Replacements in a minibinder against a Tlde1 domain-containing protein

Target, a Tlde1 domain-containing protein from unclassified Hyphomicrobiales (possibly one domain of it): MGGEQLASLPPPGQPGPTEPPAASRPEVTDVPLPGPGDKYAVYDIKGGKVYMPSGEKLEAHSGYGEGFDNIAYVNKRMIGPTPPNTYTLTMRERLFHGVEALRMKPTADAKMFGRDGFLTHSYLMGERGDSNGCISFKEYDKFLAAYKRGEVTRIIVVAQLANPPEPENPLLAWLSGKPK

Starting binder, 67 residues: QSKAFLDRLHREAMEVAQRMDARQQERLRRNGPGPPRDDPNYYNENGGLTQDAIMDRAFDRVMRRHQ

Computed backbone of the complex, before any changes:
């Protein structure tokens, strides 16, 4: 141990580095939305949407109860939404309670909070789409079909998109003269 | 059905998680770190169950497979 004091220096939980609470405000991420040649989808937790390479927006949710769609709970195992990260998708070998679920394997170096074993699936736990952290889709058949066609091989999960597309509003579209 | 089912499934999942975590902590206390488990889809790096495995067991318990 010579001049080293590593054994006597536990992380003091100390004032040296003043870290702001990770959940004090939603993380806003400027991830580019996918275009027709891309092989990834983007899940915006706050927005409750998965953006597909086709341009489709699929309703999806993650989290249970107070943790539903709520990034503040991301460190709460079995309650919070899916941790922001990049995930590769593979087919679960067996049906997950009647659903062809996809396994989500994290590939980026982001915090996972000791949470693991995430899947994509249809609504299995309730009409709102609650889950224990898996991504639960209202129209899962559309997401699964895109995966099976090879259109999506990864999903990027973000707490909140920096510039989400504007909601479709027929009145606003008419007033602007730009239907898209 | 959906809210009662949701709450029951969540409660079962938390019970499974708590029981398996307790068993893993006791295993570590008695034996120390063991060899890596075979299936990373079922067991995490700490030797506990993954969320997939926990939910799989919780669903089985709620769907009347426990008698």
């Amino acid at each position: 141990m010579g001049g080293e004091q590593l054994a006597s220096l536990p992380p003091p939980g100390q004032p040296g580095p003043t870290e702001p609470p990770a959940a004090s405000r939603p993380e806003v991420t400027d991830v580019p939305l996918p275009g027709p040649g891309d092989k990834y989808a983007v899940y915006d937790i706050k927005g409750g949407k998965v953006y597909m390479p086709s341009g489709e927006k699929l309703e999806a949710h993650s989290g249970y109860g107070e943790g539903f769609d709520n990034i503040a709970y991301v460190n709460k195992r079995m309650i919070g939404p899916t941790p922001p990260n990049t995930y590769t998708l593979t087919m679960r070998e067996r049906l997950f309670h009647g659903v062809e679920a996809l396994r989500m394997k994290p590939t980026a170096d982001a915090k996972m909070f000791g949470r693991d074993g995430f899947l994509t699936h249809s609504y299995l736990m309730g009409e709102r789409g609650d889950s224990n952290g898996c991504i639960s889709f209202k129209e899962y058949d559309k997401f699964l079909a895109a995966y099976k066609r090879g259109e999506v091989t990864r999903i990027i999960v973000v707490a909140q998109l920096a510039n989400p597309p504007e909601p479709e509003n027929p009145l606003l579209a008419w007033l602007s003269g730009k239907p898209k | 059905q959906s809210k009662a089912f949701l709450d029951r499934l969540h409660r079962e999942a938390m019970e499974v998680a708590q029981r398996m975590d307790a068993r893993q902590q006791e295993r570590l206390r008695r034996n120390g770190p063991g060899p890596p488990r075979d299936d990373p889809n079922y067991y995490n790096e700490n030797g506990g169950l993954t969320q997939d495995a926990i939910m799989d067991r919780a669903f089985d318990r709620v769907m009347r497979r426990h008698q």

The site is built mostly from target loops, and the starting binder covers it with two helices and a connecting loop. Helix 1 lies along target Tyr64, Met78 and Met125, with binder Asp21 forming a salt bridge to target Arg77. Helix 2 sets Asp52 and Asp56 against target Arg92, and Met55 and Phe59 against target Phe96. The connecting loop reaches target Arg103 and Asp116. All structures and binding effects here are computed, and none has been measured.

Every replacement is in the binder. Each variant is made from and compared with the current lead, initially the starting design.

Thr50Val/Gln51Glu is predicted to impair binding. In the lead, both residues touch target Asp116, and Gln51 also rests on target Met78 and hydrogen-bonds to the backbone of target Asn132. Valine removes a hydroxyl, and glutamate brings a negative charge near Asp116. The variant has no reliable pose, so neither change can be singled out.

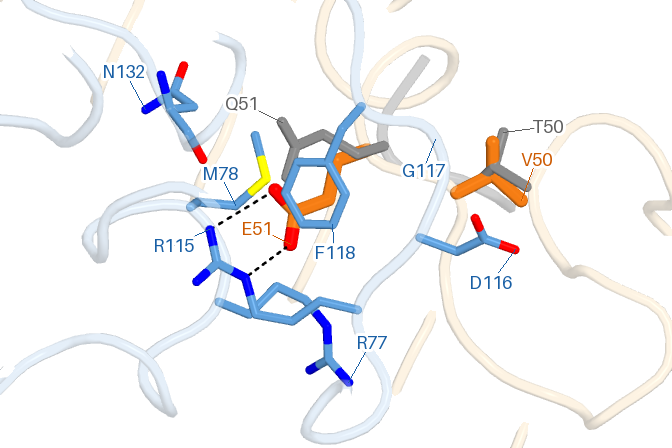
Gln51Glu and Thr50Val near target Arg77, Met78, Asp116 and Asn132, with old side chains gray, new ones orange and target residues blue. Here and below, any dashes link polar atoms that lie close in one sampled model; a bond that most other predictions lack is treated as absent in the text.

Gln51Met/Phe59Leu leaves predicted binding about the same. Met51 gives up the hydrogen bond to target Asn132 but extends to target Phe118, Gly133 and Cys134. Leu59 keeps target Phe96 and His97 while losing Leu124. Added nonpolar contact may offset the losses, or both changes may simply be tolerated. The lead is unchanged.

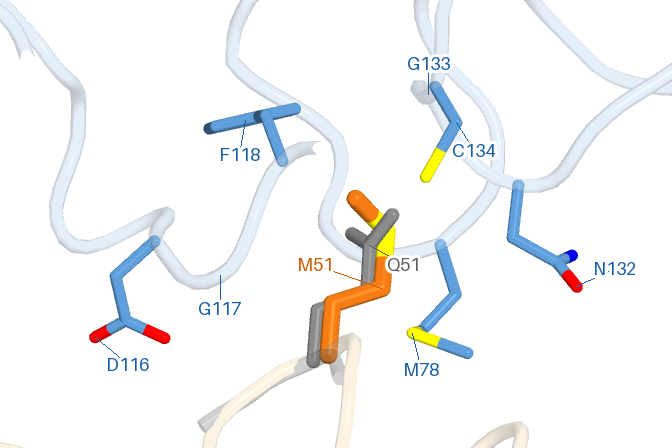
Gln51Met beside target Met78, Phe118, Asn132 and Cys134.

Asp52Phe/Phe59Ser is predicted to impair binding severely. Asp52 forms salt bridges with target Arg92 and Arg103, which phenylalanine cannot do, and serine is too small and polar to reproduce the packing of Phe59. Either loss could explain why the model cannot place this variant with confidence.

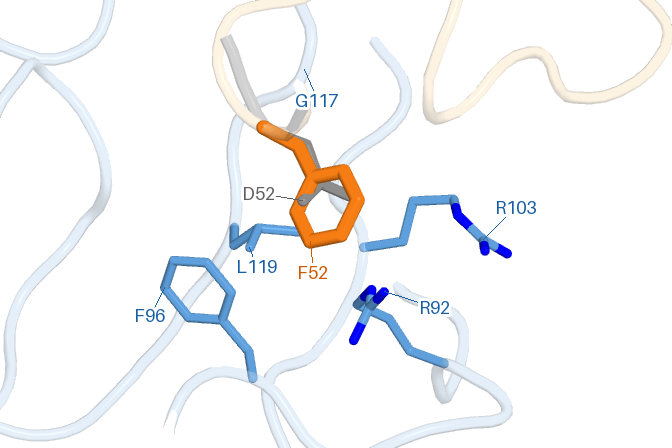
Asp52Phe beside target Arg92, Arg103 and Leu119.

With Leu6Arg/Asn41Asp, predicted binding is essentially unchanged. Arg6 retains the leucine's contacts and adds a salt bridge to target Asp130, but comes close to the like charge of target Arg128. Asp41 turns a contact with target Arg103 into a salt bridge. Repulsion, along with lost contact between binder Phe59 and target Phe96, may cancel these gains. Neither replacement is kept.

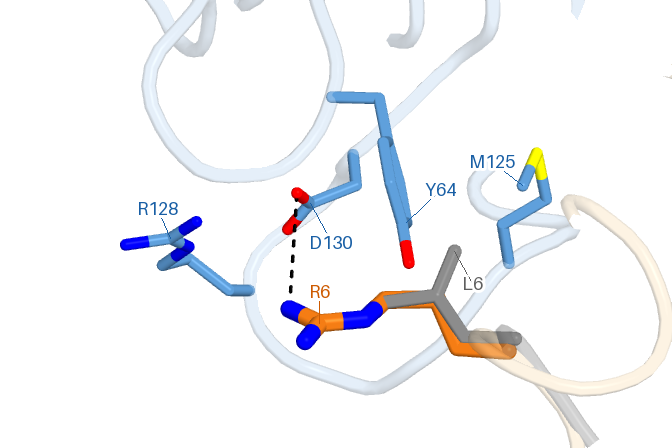
Leu6Arg among target Tyr64, Met125, Arg128 and Asp130.

Met14Ile/Asn41Asp is predicted to impair binding. Asp41 again pairs with target Arg103, Phe59 again leaves target Phe96, and Ile14 touches target Met78 as methionine did. The contacts do not explain the decline. Since Asp41 was tolerated alongside Arg6, suspicion falls on the shorter, branched isoleucine, though this is not isolated.

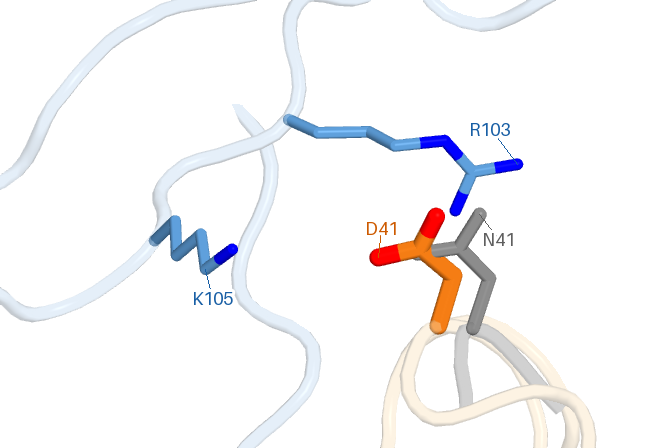
Asn41Asp near target Arg103 and Lys105.

For Met14Gly/Asp56Phe, the prediction is greatly impaired binding. Glycine removes the side chain that meets target Met78 and tends to destabilize a helix. Phenylalanine can supply neither the salt bridge of Asp56 to target Arg92 nor its hydrogen bond to target His97. Both helices probably suffer, but no dependable pose emerges.

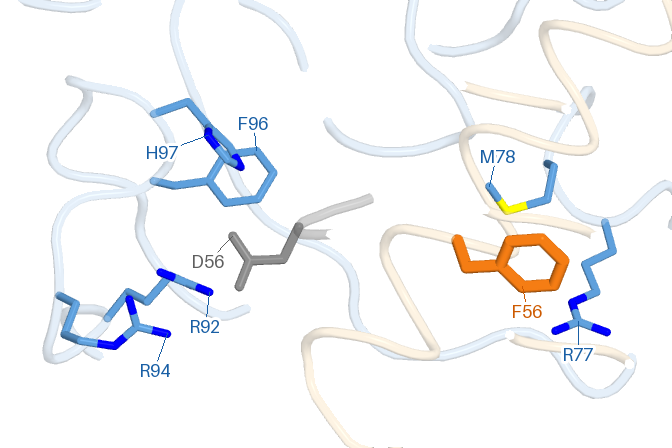
Asp56Phe, laid onto the earlier design's pose, near target Arg92, Arg94, Phe96 and His97.

Pro35Asp/Asn41Asp is also predicted to impair binding sharply. Pro35 has no consistent contact with the target, and the variant's placement is uncertain. Proline restricts the backbone, so its loss may loosen the connecting loop, which also gains two negative charges. Interface contacts alone offer no explanation.

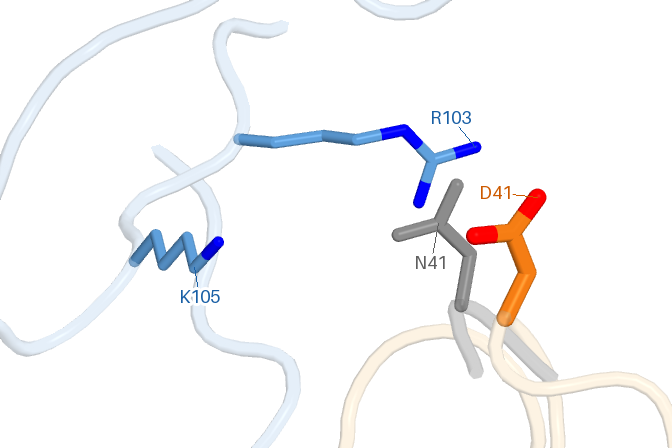
Asn41Asp, from the Pro35Asp/Asn41Asp variant, near target Arg103 and Lys105.

Phe5Ile/Asp60Glu is predicted to impair binding. Phe5 lies against target Met125, whereas Asp60 only grazes target His97. Losing an aromatic face that suits a methionine is a plausible cause, but the model gives no trustworthy arrangement in which to check it.

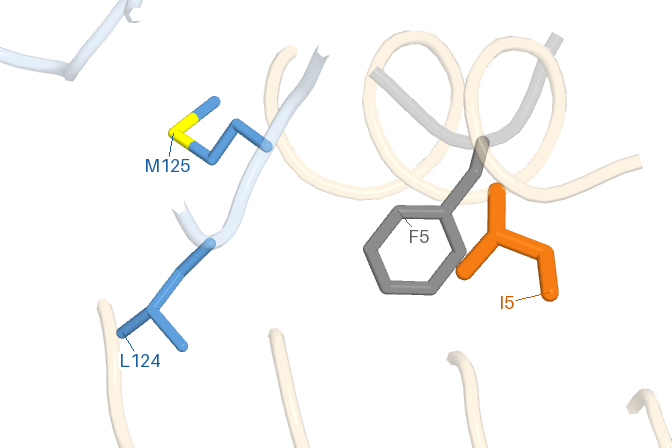
Phe5Ile, laid onto the earlier design's pose, beside target Leu124 and Met125.

The variant Asn41Leu/Gln51His is predicted to impair binding. Leucine puts a nonpolar group by the charged target Arg103. Histidine puts a rigid ring where flexible glutamine fits between target Met78, Gly117 and Asn132. Either could be a poor match, and the new contacts cannot be established.

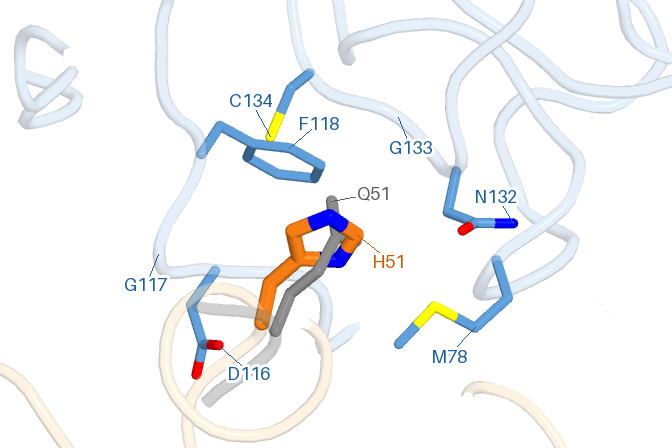
Gln51His among target Met78, Asp116, Gly117 and Asn132.

Asp7Gly/Asp56Glu is predicted to impair binding as well. Glycine removes a hydrogen bond to target Tyr64 and may weaken helix 1. Glutamate preserves the charge at 56, but its extra length may misalign it with target Arg92 and His97. With the pose unresolved, both explanations are tentative.

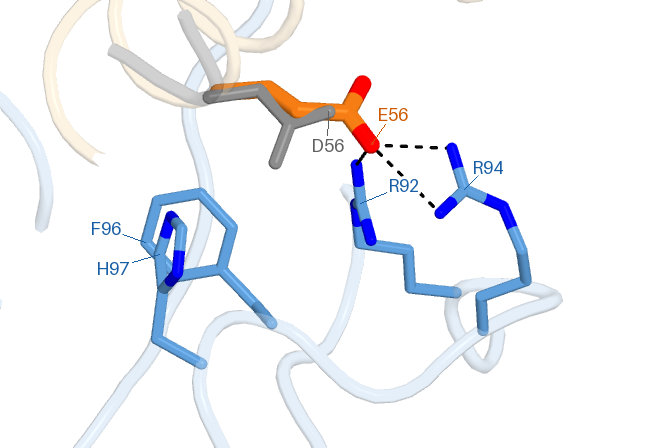
Asp56Glu near target Arg92, Arg94 and His97.

Gln51Glu/Ile54Leu is predicted to improve binding greatly and becomes the current lead. The binder shifts on the target. Glu51 keeps the backbone hydrogen bond to target Asp116 and the contact with Met78, leaves Gly117 and Asn132, and gains a salt bridge to target Arg115. Ile54 only brushed target Arg77 and Met78, and Leu54 makes no lasting contact. In helix 1, Leu6 loses its contacts, while Asp7 reaches target Met125 and Gly126 and His10 hydrogen-bonds to target His97.

Gln51Glu fared worse alongside Thr50Val, so the added charge is not sufficient by itself. Leucine may favor the new arrangement through helix stability or internal packing, or the hydroxyl of Thr50 may be needed. Both Glu51 and Leu54 are carried forward.

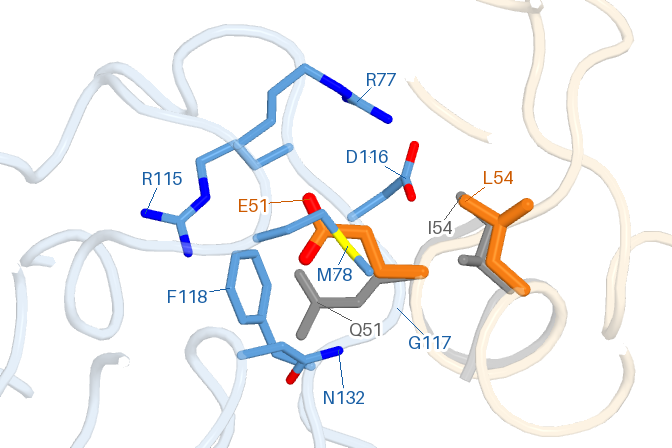
Gln51Glu and Ile54Leu near target Arg77, Met78, Arg115 and Asp116.

Arg11Phe/Pro40Ala makes little difference to predicted binding. Arg11 hydrogen-bonds to the backbone of target Met125, while Phe11 instead lies against target Tyr64, Met125 and Gly126. Binder Asp7 loses its contacts with the latter two, and position 40 has no steady partner before or after. This looks like an even exchange, and the lead stands.

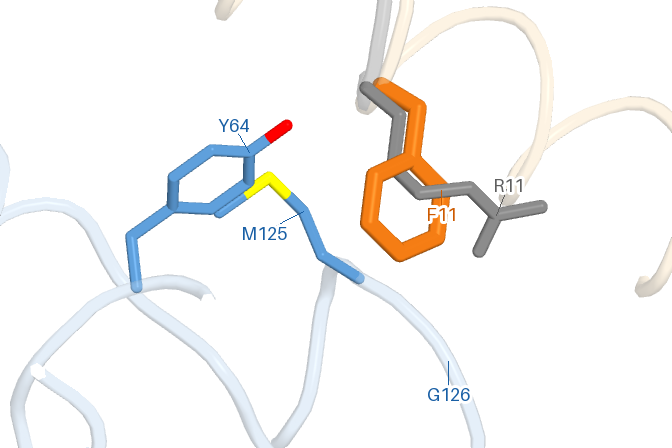
Arg11Phe beside target Tyr64, Met125 and Gly126.

Ala17Tyr/Gln25Ala is predicted to impair binding strongly. Ala17 sits just within reach of target Met78, where a tyrosine may be too bulky. Alanine at 25 removes most of the side chain that rests on target Arg77. Crowding and lost contact are both possible, as the variant settles into no clear position.

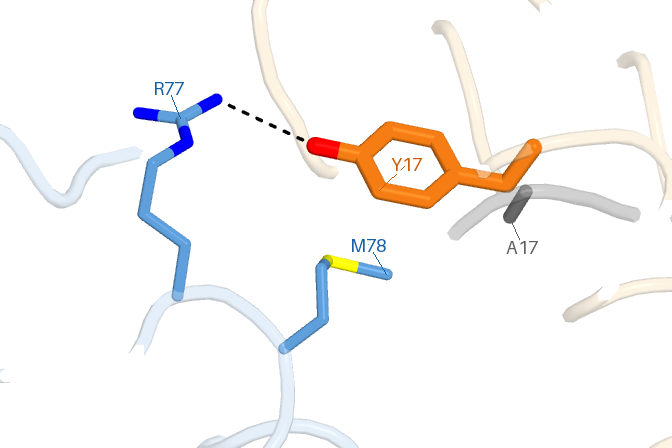
Ala17Tyr near target Arg77 and Met78.

Predicted binding is heavily impaired by Gln18Arg/Asp56Pro. Gln18 lightly touches target Tyr64, Met78 and Ile79, and arginine adds bulk and charge there. Proline removes the acid that engages target Arg92 and His97, and it lacks the backbone NH that a helix needs. It is the likelier cause, although no convincing complex is available to show this.

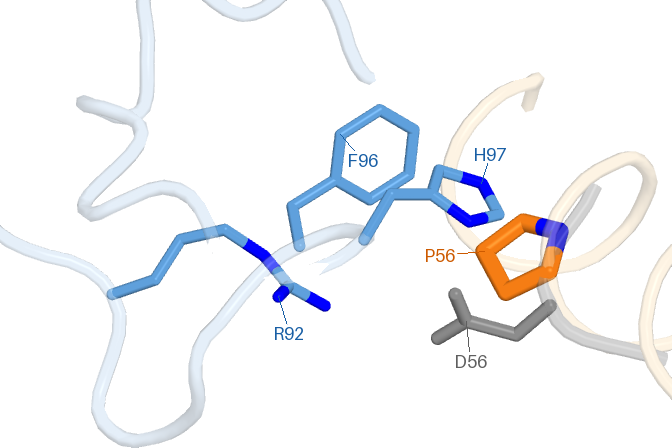
Asp56Pro near target Arg92, Phe96 and His97.

Arg11Tyr/Glu51Asp is predicted to improve binding and becomes the current lead. Tyr11 exchanges the arginine's hydrogen bond for packing against target Tyr64 and Met125. The shorter Asp51 switches its salt bridge from target Arg115 to Arg77 and keeps the backbone hydrogen bond to target Asp116, despite their like charges. Binder His10 gains contact with target Met125, Met55 with target His97, and Tyr42 hydrogen-bonds to target Arg103, while Asp7 loses target Gly126.

Phenylalanine at 11 made similar contacts without a gain, which hints at a role for Asp51 or the tyrosine hydroxyl, but no variant separates them. Tyr11 and Asp51 go forward with Leu54.

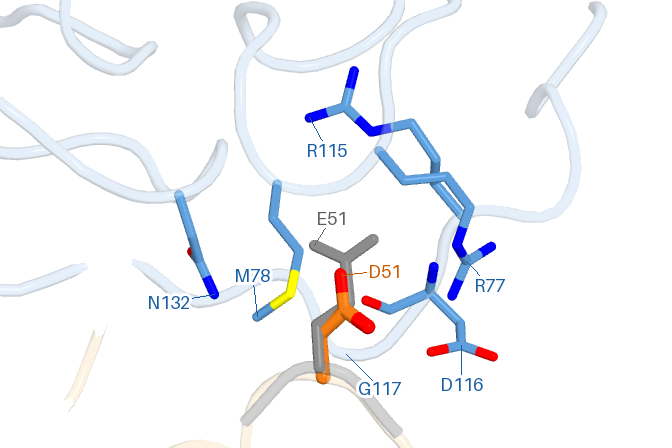
Glu51Asp near target Arg77, Met78, Arg115 and Asp116.

Asp51Pro/Asp56Ala is predicted to impair binding by a wide margin. Pro51 touches target Met78 and Gly117 but loses the salt bridge to Arg77 and the hydrogen bond to Asp116. Ala56 merely touches target His97, where aspartate hydrogen-bonded to it and paired with target Arg92 and Arg94. The binder moves, its Asp39 and Pro40 gain contacts, and its His10 leaves target His97 and Leu124. The new loop contacts apparently cannot make up for the two missing acids.

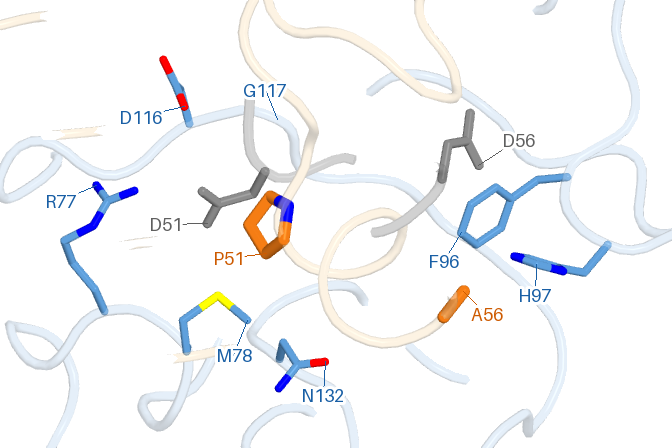
Asp51Pro and Asp56Ala near target Arg77, Met78, His97 and Asp116.

Asp7Leu/Asp21Tyr is predicted to impair binding substantially. Leu7 packs against target Met125 and Gly126, which aspartate only skimmed. Tyr21 replaces the salt bridge to target Arg77 with a hydrogen bond and packing, and loses target Met78. Binder Gln25 also parts from Arg77. The weakened hold on this arginine probably outweighs any benefit from the leucine.

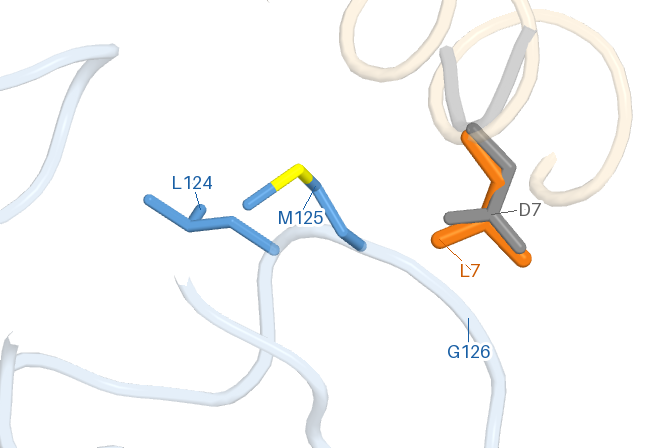
Asp7Leu beside target Leu124, Met125 and Gly126.

The best design overall carries Arg11Tyr/Gln51Asp/Ile54Leu. It is predicted to bind far better than the starting design, and its interface is modelled with confidence.

Final binder: QSKAFLDRLHYEAMEVAQRMDARQQERLRRNGPGPPRDDPNYYNENGGLTDDALMDRAFDRVMRRHQ

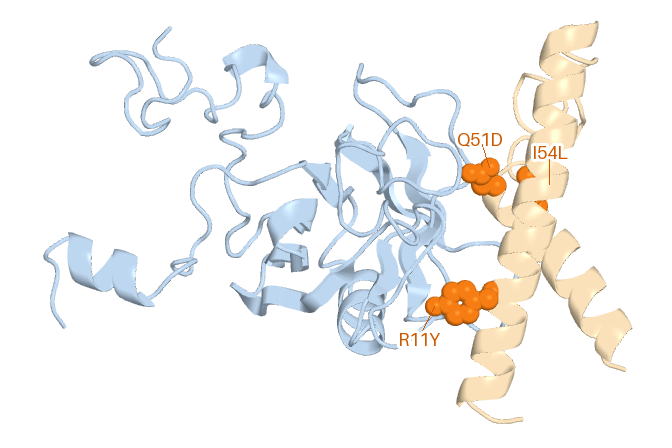
The whole final complex, with the target pale blue, the binder pale orange and side chains that differ from the start as orange spheres.

Against this target, the predictions favor short acidic side chains facing its arginines: binder Asp21 and Asp51 at Arg77, Asp52 at Arg92 and Arg103, and Asp56 at Arg92, Arg94 and His97. Every variant that changed position 21, 52 or 56 fared worse, although each also carried a second replacement. Position 51 is more flexible, and an acid there is favored in designs that also have Thr50 and Leu54.

The predictions also favor nonpolar or aromatic cover nearby: binder Tyr11 and Met14 on target Tyr64 and Met125, Met55 on target Met78 and Phe96, and phenylalanine or leucine at 59 by target His97. Binder His10 adds a hydrogen bond to His97, and the polar loop residues Asn41, Tyr42 and Asn44 hydrogen-bond to target Glu93, Arg103, Lys105 and Asp116. The changes to avoid appear to be aromatic rings in place of the paired acids, glycine or proline in the helices, bulk at 17 and loss of Pro35. An extra salt bridge alone, as at 41, is no assurance of better predicted binding.